# Shaping a nanobody to a Listeria HTH domain-containing protein

A helical tyrosine stands out on this Listeria HTH domain-containing protein, with two loops of the starting nanobody converging on its ring. All structures and binding effects described here are computed, not observed.

Target sequence: MEYKEISDENLTGFIEVLQKDFAFSEQDFYLLFGMSTERLKRLSPESDDYALLYNRLASLVLPFTSEISADERLETLIDYLHTGLKIPYPIIASYACVEEIELKKFVNGQFGILLDSKKFEAYTKLNTLYNILTDPHNFFFSRM

Starting nanobody: EVQLVESGGGLVQAGGSLRLSCVASGIDLSSRLMAWYRQPPGNERDWVATISKRRTRYADSVKGRFTVSRDNAKNTLYLQMNSLEPEDTATYYCWDYIPQIWGQGTLVTVSS

A model of the two together, with the target as the first chain:
Amino acid sequence: MEYKEISDENLTGFIEVLQKDFAFSEQDFYLLFGMSTERLKRLSPESDDYALLYNRLASLVLPFTSEISADERLETLIDYLHTGLKIPYPIIASYACVEEIELKKFVNGQFGILLDSKKFEAYTKLNTLYNILTDPHNFFFSRM
Amino acid sequence: EVQLVESGGGLVQAGGSLRLSCVASGIDLSSRLMAWYRQPPGNERDWVATISKRRTRYADSVKGRFTVSRDNAKNTLYLQMNSLEPEDTATYYCWDYIPQIWGQGTLVTVSS
């Protein structure tokens, strides 16, 4: 009986998930990792690149296969903007096109305060804001 | 820069207990969505527990035995592991959802 044993090919499970569940082709692995799936599967845990490649593969799989709801993902993005980047709630709410009181209720667990279409709009706009604010060529370098 | 450092791993007999720590630098852990994962020898990294602002969640295999918690004053995430079984042998990793950072892991070995 062959069972899934990956002691010598620790990355195989992630690769198979990406192929089966995320539609990765061999070319996609080449473009993203610079090597074939056969080479990725044969990487020794002791090789210089292993930890980096493991973390890259894990980052493409685990956040998306974990039991993290869409509401929790939006909540966490809002919380990071506020507590991590120190942005006041009125500003976050304005970029998200929601009322500040709705935003505050949402991050306190009242996820139903926003319709799904409003959550979609908020998520896309706040993710764009996140990307702009975390780009090292942008505003935060000028504040130092 | 943000870094996560796990500690507290070691050798423990079955039935024993161990508390893992994950100390963050460069970022405040309060209100963050974080998780513990584990990688048994020769296997894929599996989810163990998640802590968010409002609740904790656990894999079925660890429910009732493991508790995830957070000490904001020490900027530290904890995993209390009780009633350990040999199947809990793994390298344990902490993980931060945004900005998606992993620690380097701490090894737990449970002997029978």
């Amino acid at each position: 009986m062959e069972y899934k044993e990956i002691s010598d090919e620790n990355l195989t499970g992630f690769i198979e998930v990406l192929q089966k569940d995320f539609a990765f082709s061999e070319q996609d692995f080449y473009l993203l990792f610079g090597m074939s799936t056969e080479r990725l599967k044969r990487l020794s845990p002791e090789s210089d690149d292993y930890a980096l490649l493991y973390n890259r593969l894990a980052s493409l799989v685990l956040p998306f296969t974990s039991e993290i709801s869409a509401d929790e993902r939006l909540e966490t993005l809002i919380d990071y903007l506020h507590t991590g980047l120190k942005i006041p709630y009125p500003i976050i709410a304005s970029y998200a096109c929601v009322e500040e009181i709705e935003l505050k209720k949402f991050v306190n667990g009242q996820f139903g305060i926003l319709l799904d279409s409003k959550k979609f709009e908020a998520y896309t706009k706040l993710n764009t804001l996140y990307n702009i604010l975390t780009d090292p060529h942008n505003f935060f370098f000028s504040r130092m | 820069e943000v870094q996560l450092v796990e500690s507290g791993g070691g050798l423990v007999q079955a039935g024993g207990s161990l508390r893992l720590s994950c100390v963050a630098s460069g970022i405040d852990l309060s209100s963050r969505l974080m998780a513990w994962y584990r990688q048994p020898p020769g296997n894929e990294r599996d989810w163990v527990a998640t802590i968010s602002k409002r609740r904790t969640r656990y894999a079925d295999s660890v429910k009732g035995r493991f508790t995830v918690s957070r000490d904001n004053a020490k900027n530290t995430l904890y995993l209390q592991m009780n009633s350990l079984e040999p199947e809990d042998t793994a390298t344990y990793y902490c993980w931060d959802y945004i900005p998606q950072i992993w620690g380097q892991g701490t090894l737990v070995t449970v002997s029978s």

That tyrosine is the target's Tyr80. Both chains are numbered sequentially, without an antibody numbering scheme. Every edit is in the binder and is applied to the best design so far.

## Trial 1: I98N

Problem: Binder Ile98, in CDR3, rests against target Thr76, Leu77, Tyr80 and Tyr130. What happens with a polar asparagine there?

Solution: The edit is predicted to be tolerated, but is not kept. Asn98 retains only the Tyr80 contact. Shifts in framework hydrogen bonding may offset the lost packing.

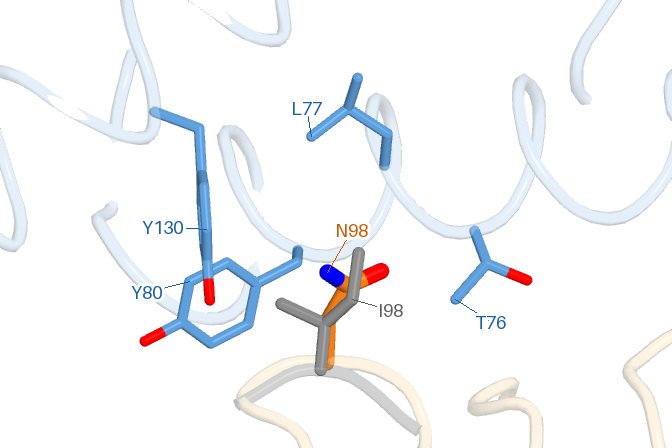
I98N beside target Thr76, Leu77, Tyr80 and Tyr130, with the old side chain gray, the new one orange and target residues blue. These views use one predicted model apiece and draw its polar contacts as dashes; some don't hold up in repeat predictions, and the text doesn't count them.

## Trial 2: S31G+Y97P

Problem: Binder Ser31, in CDR1, grazes target Asp79, while Tyr97, in CDR3, lies against target Ile68, Arg73 and Thr76 and hydrogen-bonds to Arg73. How do glycine and proline compare?

Solution: The variant is a poorer predicted binder, with no reliable placement on the target. Losing the aromatic ring may matter, though both edits could also reshape their loops.

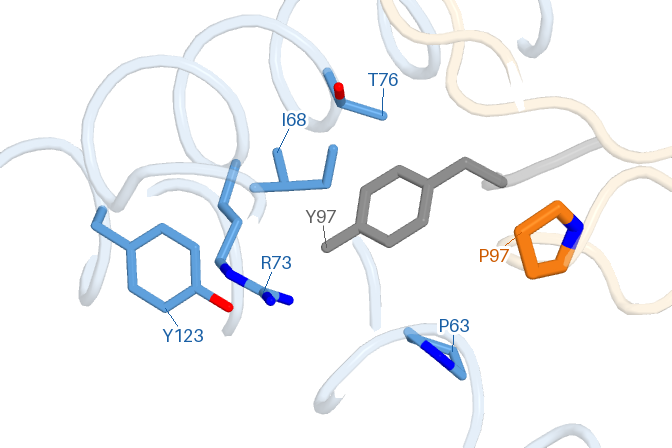
Y97P with target Pro63, Ile68, Arg73, Thr76 and Tyr123.

## Trial 3: L33K

Problem: Binder Leu33, in CDR1, contacts target Ile68 and Thr76. What does a positive charge do here?

Solution: It is predicted to be harmless, and the starting design stays. The binder shifts, and Lys33 hydrogen-bonds to the backbone of target Glu67. Its long hydrocarbon stem probably stands in for leucine against Ile68.

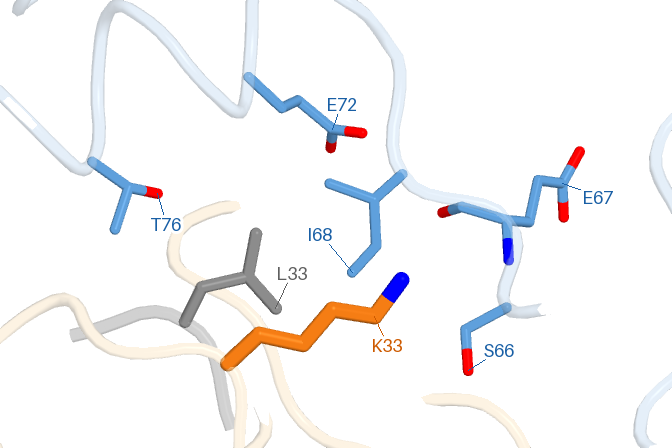
L33K with target Ser66, Glu67, Ile68, Glu72 and Thr76.

## Trial 4: S31K+R54L+Y97A

Problem: Binder Ser31 skims target Asp79, and Tyr97 covers target Ile68, Arg73 and Thr76. In CDR2, Arg54 meets target Asn108 and Gly109, hydrogen-bonding to the Asn108 backbone. What follows from replacing all three?

Solution: Predicted affinity decreases, and the model finds no dependable pose. The combination removes a ring and a hydrogen-bonding arginine, so no single cause can be assigned.

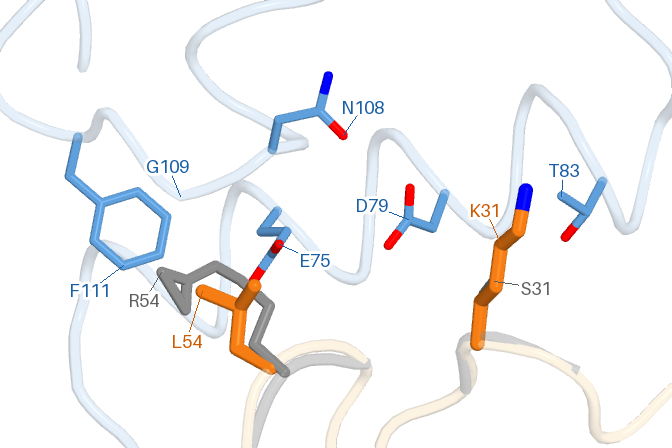
R54L and S31K, laid onto the earlier design's pose, with target Glu75, Asp79, Thr83, Asn108, Gly109 and Phe111.

## Trial 5: S52G

Problem: Binder Ser52, in CDR2, only brushes target Glu72. Does removing its side chain matter?

Solution: The edit is predicted to stabilize the complex and is carried forward. Gly52 is just as marginal a contact, but binder Glu44 gains packing on target Phe14 and Trp102 a hydrogen bond to target Ser59. Local contacts do not explain the gain, though glycine may let the loop settle more easily.

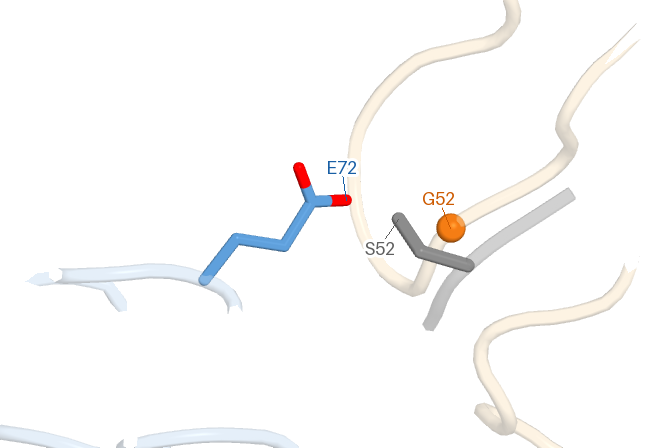
S52G beside target Glu72.

## Trial 6: L33D

Problem: Binder Leu33 leans on target Ile68 and Thr76. What is the effect of aspartate?

Solution: It is predicted to be damaging, leaving no well-defined pose. Unlike lysine, aspartate offers little hydrocarbon for Ile68, and nearby target Glu72 may repel it.

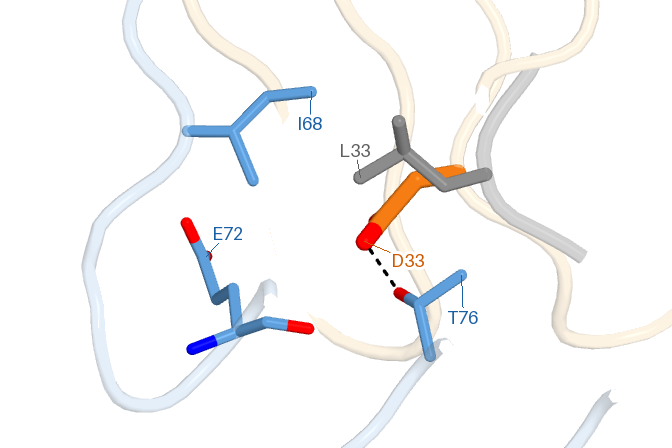
L33D with target Ile68, Glu72 and Thr76.

## Trial 7: D28P+L29V+S30P

Problem: Binder Asp28, Leu29 and Ser30, in CDR1, make no lasting target contact. What comes of a proline-valine-proline stretch?

Solution: This is a better predicted binder, and all three edits are kept. The stretch now lightly touches target Tyr80, Thr83 and Gly84, and neighbouring Ser31 settles against Tyr80. The prolines may stiffen the loop in a useful shape, but the credit is shared.

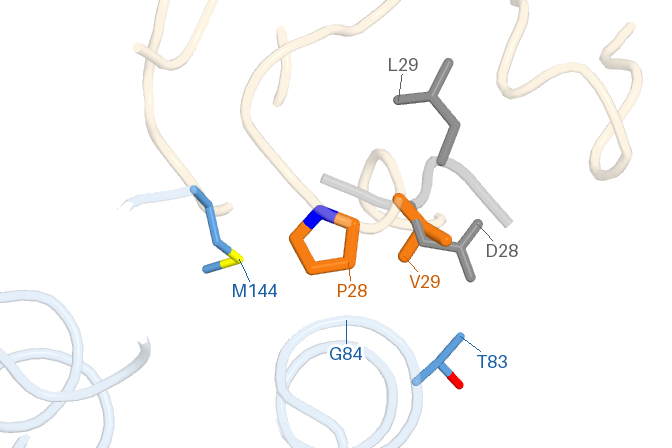
L29V and D28P, with the old binder laid onto the new pose, near target Thr83, Gly84 and Met144.

## Trial 8: S31G+Y97N

Problem: Binder Ser31 now rests on target Tyr80, while Tyr97 contacts target Pro63 and Ile68 and hydrogen-bonds to Ser66. How do two smaller residues fare?

Solution: Predicted affinity decreases sharply. Gly31 leaves Tyr80 and merely grazes target Asp79, and Asn97 reaches only target Thr76. Lost packing in either loop could be responsible.

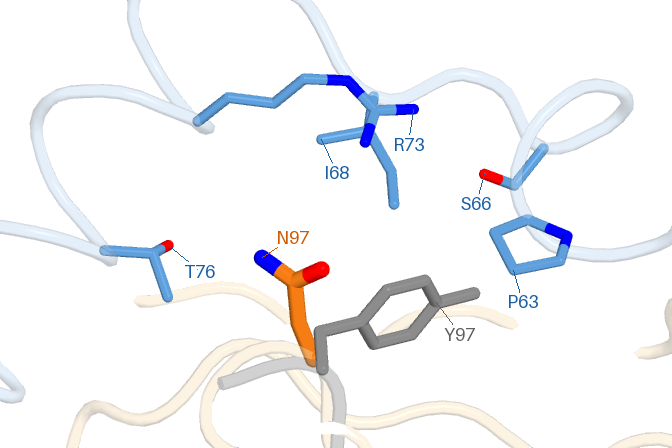
Y97N with target Pro63, Ser66, Ile68, Arg73 and Thr76.

## Trial 9: T50I+P99V

Problem: Binder Thr50, in CDR2, has slight contact with target Ile68, as Pro99, in CDR3, does with target Tyr130. What do branched hydrophobic residues change?

Solution: The pair is predicted to be advantageous and is adopted. Ile50 fits against target Glu67 and Ile68, whereas Val99 has no consistent partner. The added nonpolar packing is a plausible reason, though valine could act through loop shape.

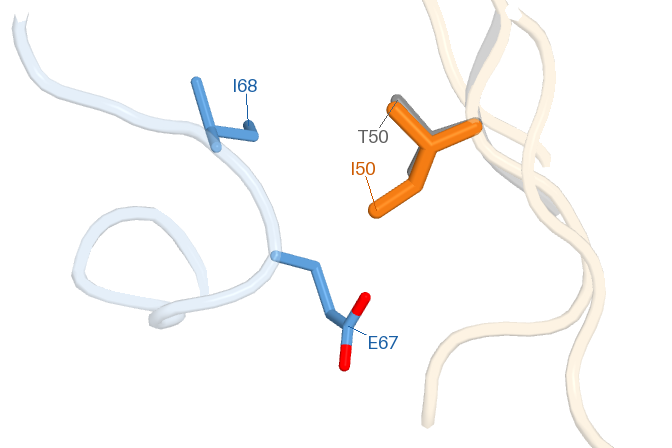
T50I with target Glu67 and Ile68.

## Trial 10: P28Y+R57P

Problem: Binder Pro28 sits against target Gly84 and Met144. Arg57, in CDR2, forms a salt bridge with target Glu72 and a hydrogen bond to the Glu67 backbone. What do tyrosine and proline bring?

Solution: They are predicted to destabilize the complex severely. Tyr28 only skims target Thr83, and Pro57 only Glu67. Proline cannot reproduce either arginine bond, and the lost packing at position 28 may add to the cost.

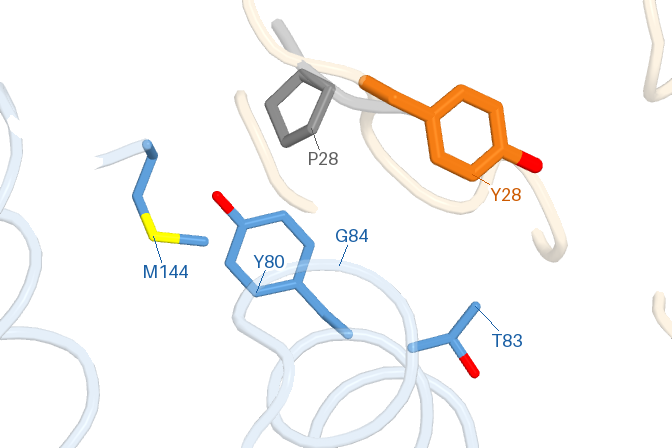
P28Y with target Tyr80, Thr83, Gly84 and Met144.

## Trial 11: S31T+L33Y

Problem: Binder Ser31 contacts target Tyr80, and Leu33 meets target Ile68, Glu72 and Thr76. What happens when both grow?

Solution: The result is a much poorer predicted binder. Tyr33 gains a hydrogen bond to Glu72 but loses Thr76, and Thr31 comes away from the target. The added bulk may force the accompanying shift in pose, which breaks hydrogen bonds from the framework to target Tyr54 and Gly13.

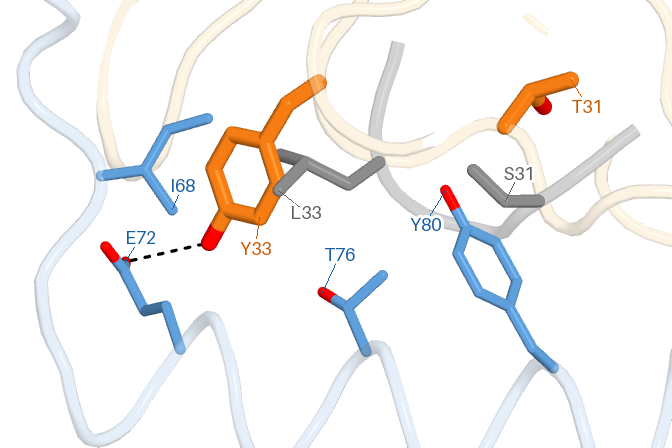
L33Y and S31T with target Ile68, Glu72, Thr76 and Tyr80.

## Trial 12: L33I+G52S+Y97S

Problem: Binder Leu33 touches target Ile68, Glu72 and Thr76, Gly52 brushes Glu72, and Tyr97 lies on target Arg73 and Thr76. How does the triple edit compare?

Solution: It is predicted to be very harmful, and no trustworthy pose emerges. It undoes the earlier glycine edit, removes the ring and moves the branch point at position 33. Any of these may contribute.

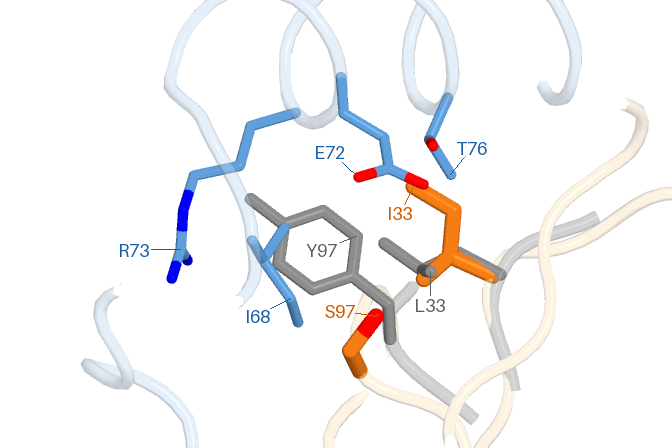
L33I and Y97S, laid onto the earlier design's pose, with target Ile68, Glu72, Arg73 and Thr76.

## Trial 13: R54M

Problem: Binder Arg54 lies along target Glu75, Asn108 and Gly109, with a salt bridge to Glu75 and hydrogen bonds to the Val107 and Asn108 backbone. What does uncharged methionine do?

Solution: Predicted affinity increases, and the edit is kept. Met54 gives up the polar bonds but preserves the packing and extends it to target Phe111. A flexible nonpolar chain against that ring may be worth more than bonds for which water competes.

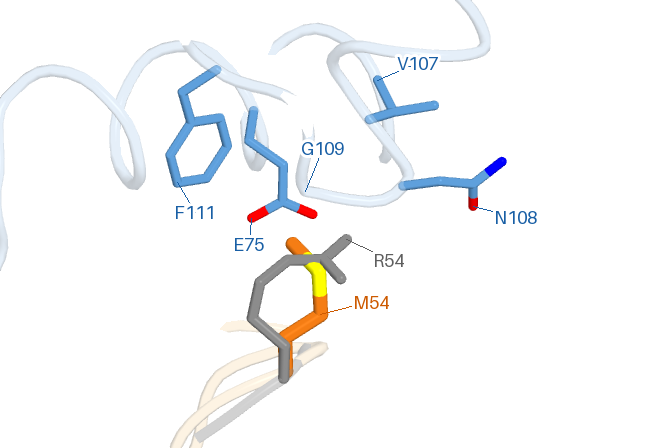
R54M with target Glu75, Val107, Asn108, Gly109 and Phe111.

## Trial 14: I50T+M54R+I98M

Problem: Binder Ile50 contacts target Glu67 and Ile68, Met54 reaches target Phe111, and Ile98 meets target Thr76, Leu77, Tyr80 and Tyr130. What results from two reversions and a new methionine?

Solution: The set is predicted to destabilize the complex. Thr50 loses its contacts and Arg54 trades Phe111 for its former polar bonds, while Met98 keeps isoleucine's partners. The reversions are therefore the likelier cause.

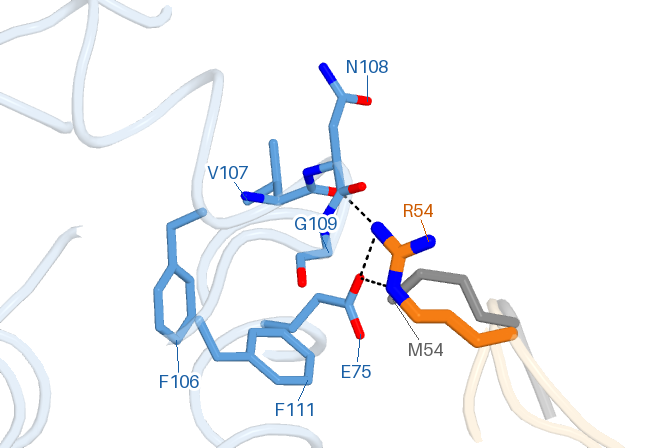
M54R with target Glu75, Phe106, Val107, Asn108, Gly109 and Phe111.

## Trial 15: R32K+M54Y

Problem: Binder Arg32, in CDR1, both rests on target Asp79 and forms a salt bridge with it. Met54 spans target Glu75, Asn108, Gly109 and Phe111. How do lysine and tyrosine perform?

Solution: Together they are predicted to be damaging. Lys32 keeps the salt bridge without the packing, and Tyr54 of the binder hydrogen-bonds to the target backbone but misses Phe111. The new bonds apparently do not repay the lost packing.

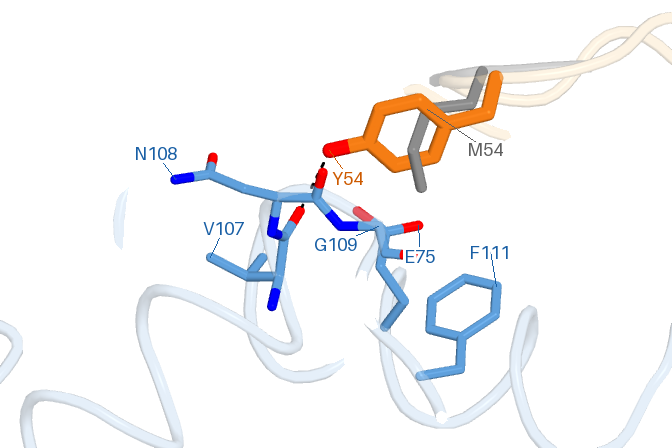
M54Y with target Glu75, Val107, Asn108, Gly109 and Phe111.

## Trial 16: V29L

Problem: Binder Val29 hydrogen-bonds through its backbone to target Tyr80. Does restoring leucine make a difference?

Solution: Predicted affinity is essentially unchanged, so valine stays. Leu29 makes the same backbone bond, which probably explains why either residue serves.

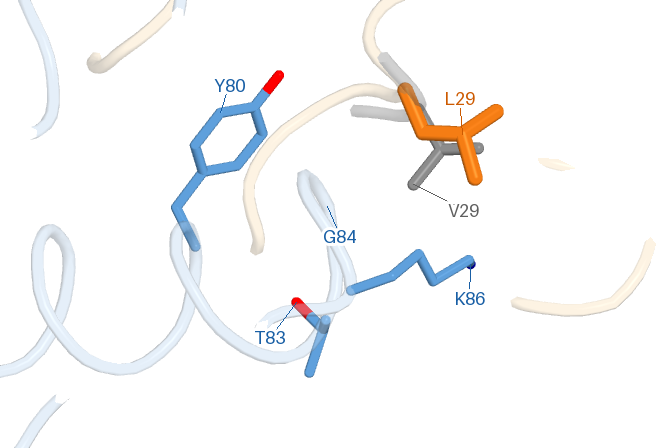
V29L with target Tyr80, Thr83, Gly84 and Lys86.

## The resulting design

The overall best comes from trial 13 and carries D28P+L29V+S30P+T50I+S52G+R54M+P99V. It is a far better predicted binder than the start, with a confidently modelled interface.

Final nanobody: EVQLVESGGGLVQAGGSLRLSCVASGIPVPSRLMAWYRQPPGNERDWVAIIGKMRTRYADSVKGRFTVSRDNAKNTLYLQMNSLEPEDTATYYCWDYIVQIWGQGTLVTVSS

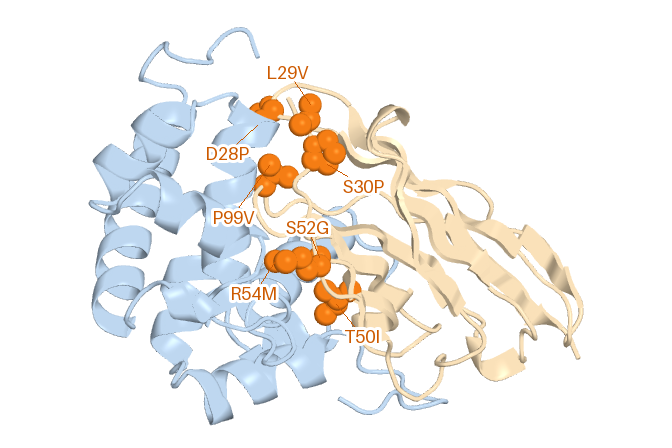
The whole final complex, with the target pale blue, the binder pale orange and side chains that differ from the start as orange spheres.

## What this target wants

The predictions favor nonpolar packing on target Ile68, Thr76, Tyr80 and Phe111. In the binder, that means leucine at 33, isoleucine at 50, methionine at 54 and tyrosine at 97, although Tyr97 is only ever replaced alongside other edits. Ile98 covers a hydrophobic patch, yet asparagine is tolerated there in the starting design.

The preferred loops have prolines at 28 and 30, valine or leucine at 29, serine at 31 and glycine at 52. Binder Arg32 and Lys53 pair with target Asp79, and Arg57 with target Glu72. Framework Tyr37, Gln39, Arg45 and Trp102, never edited, cover the patch around target Tyr54 and Leu62.

The predictions argue against aspartate at 33 and, less certainly, against a ring there, a small residue at 97 or proline at 57. They also discourage trading close packing for extra hydrogen bonds, particularly next to target Phe111.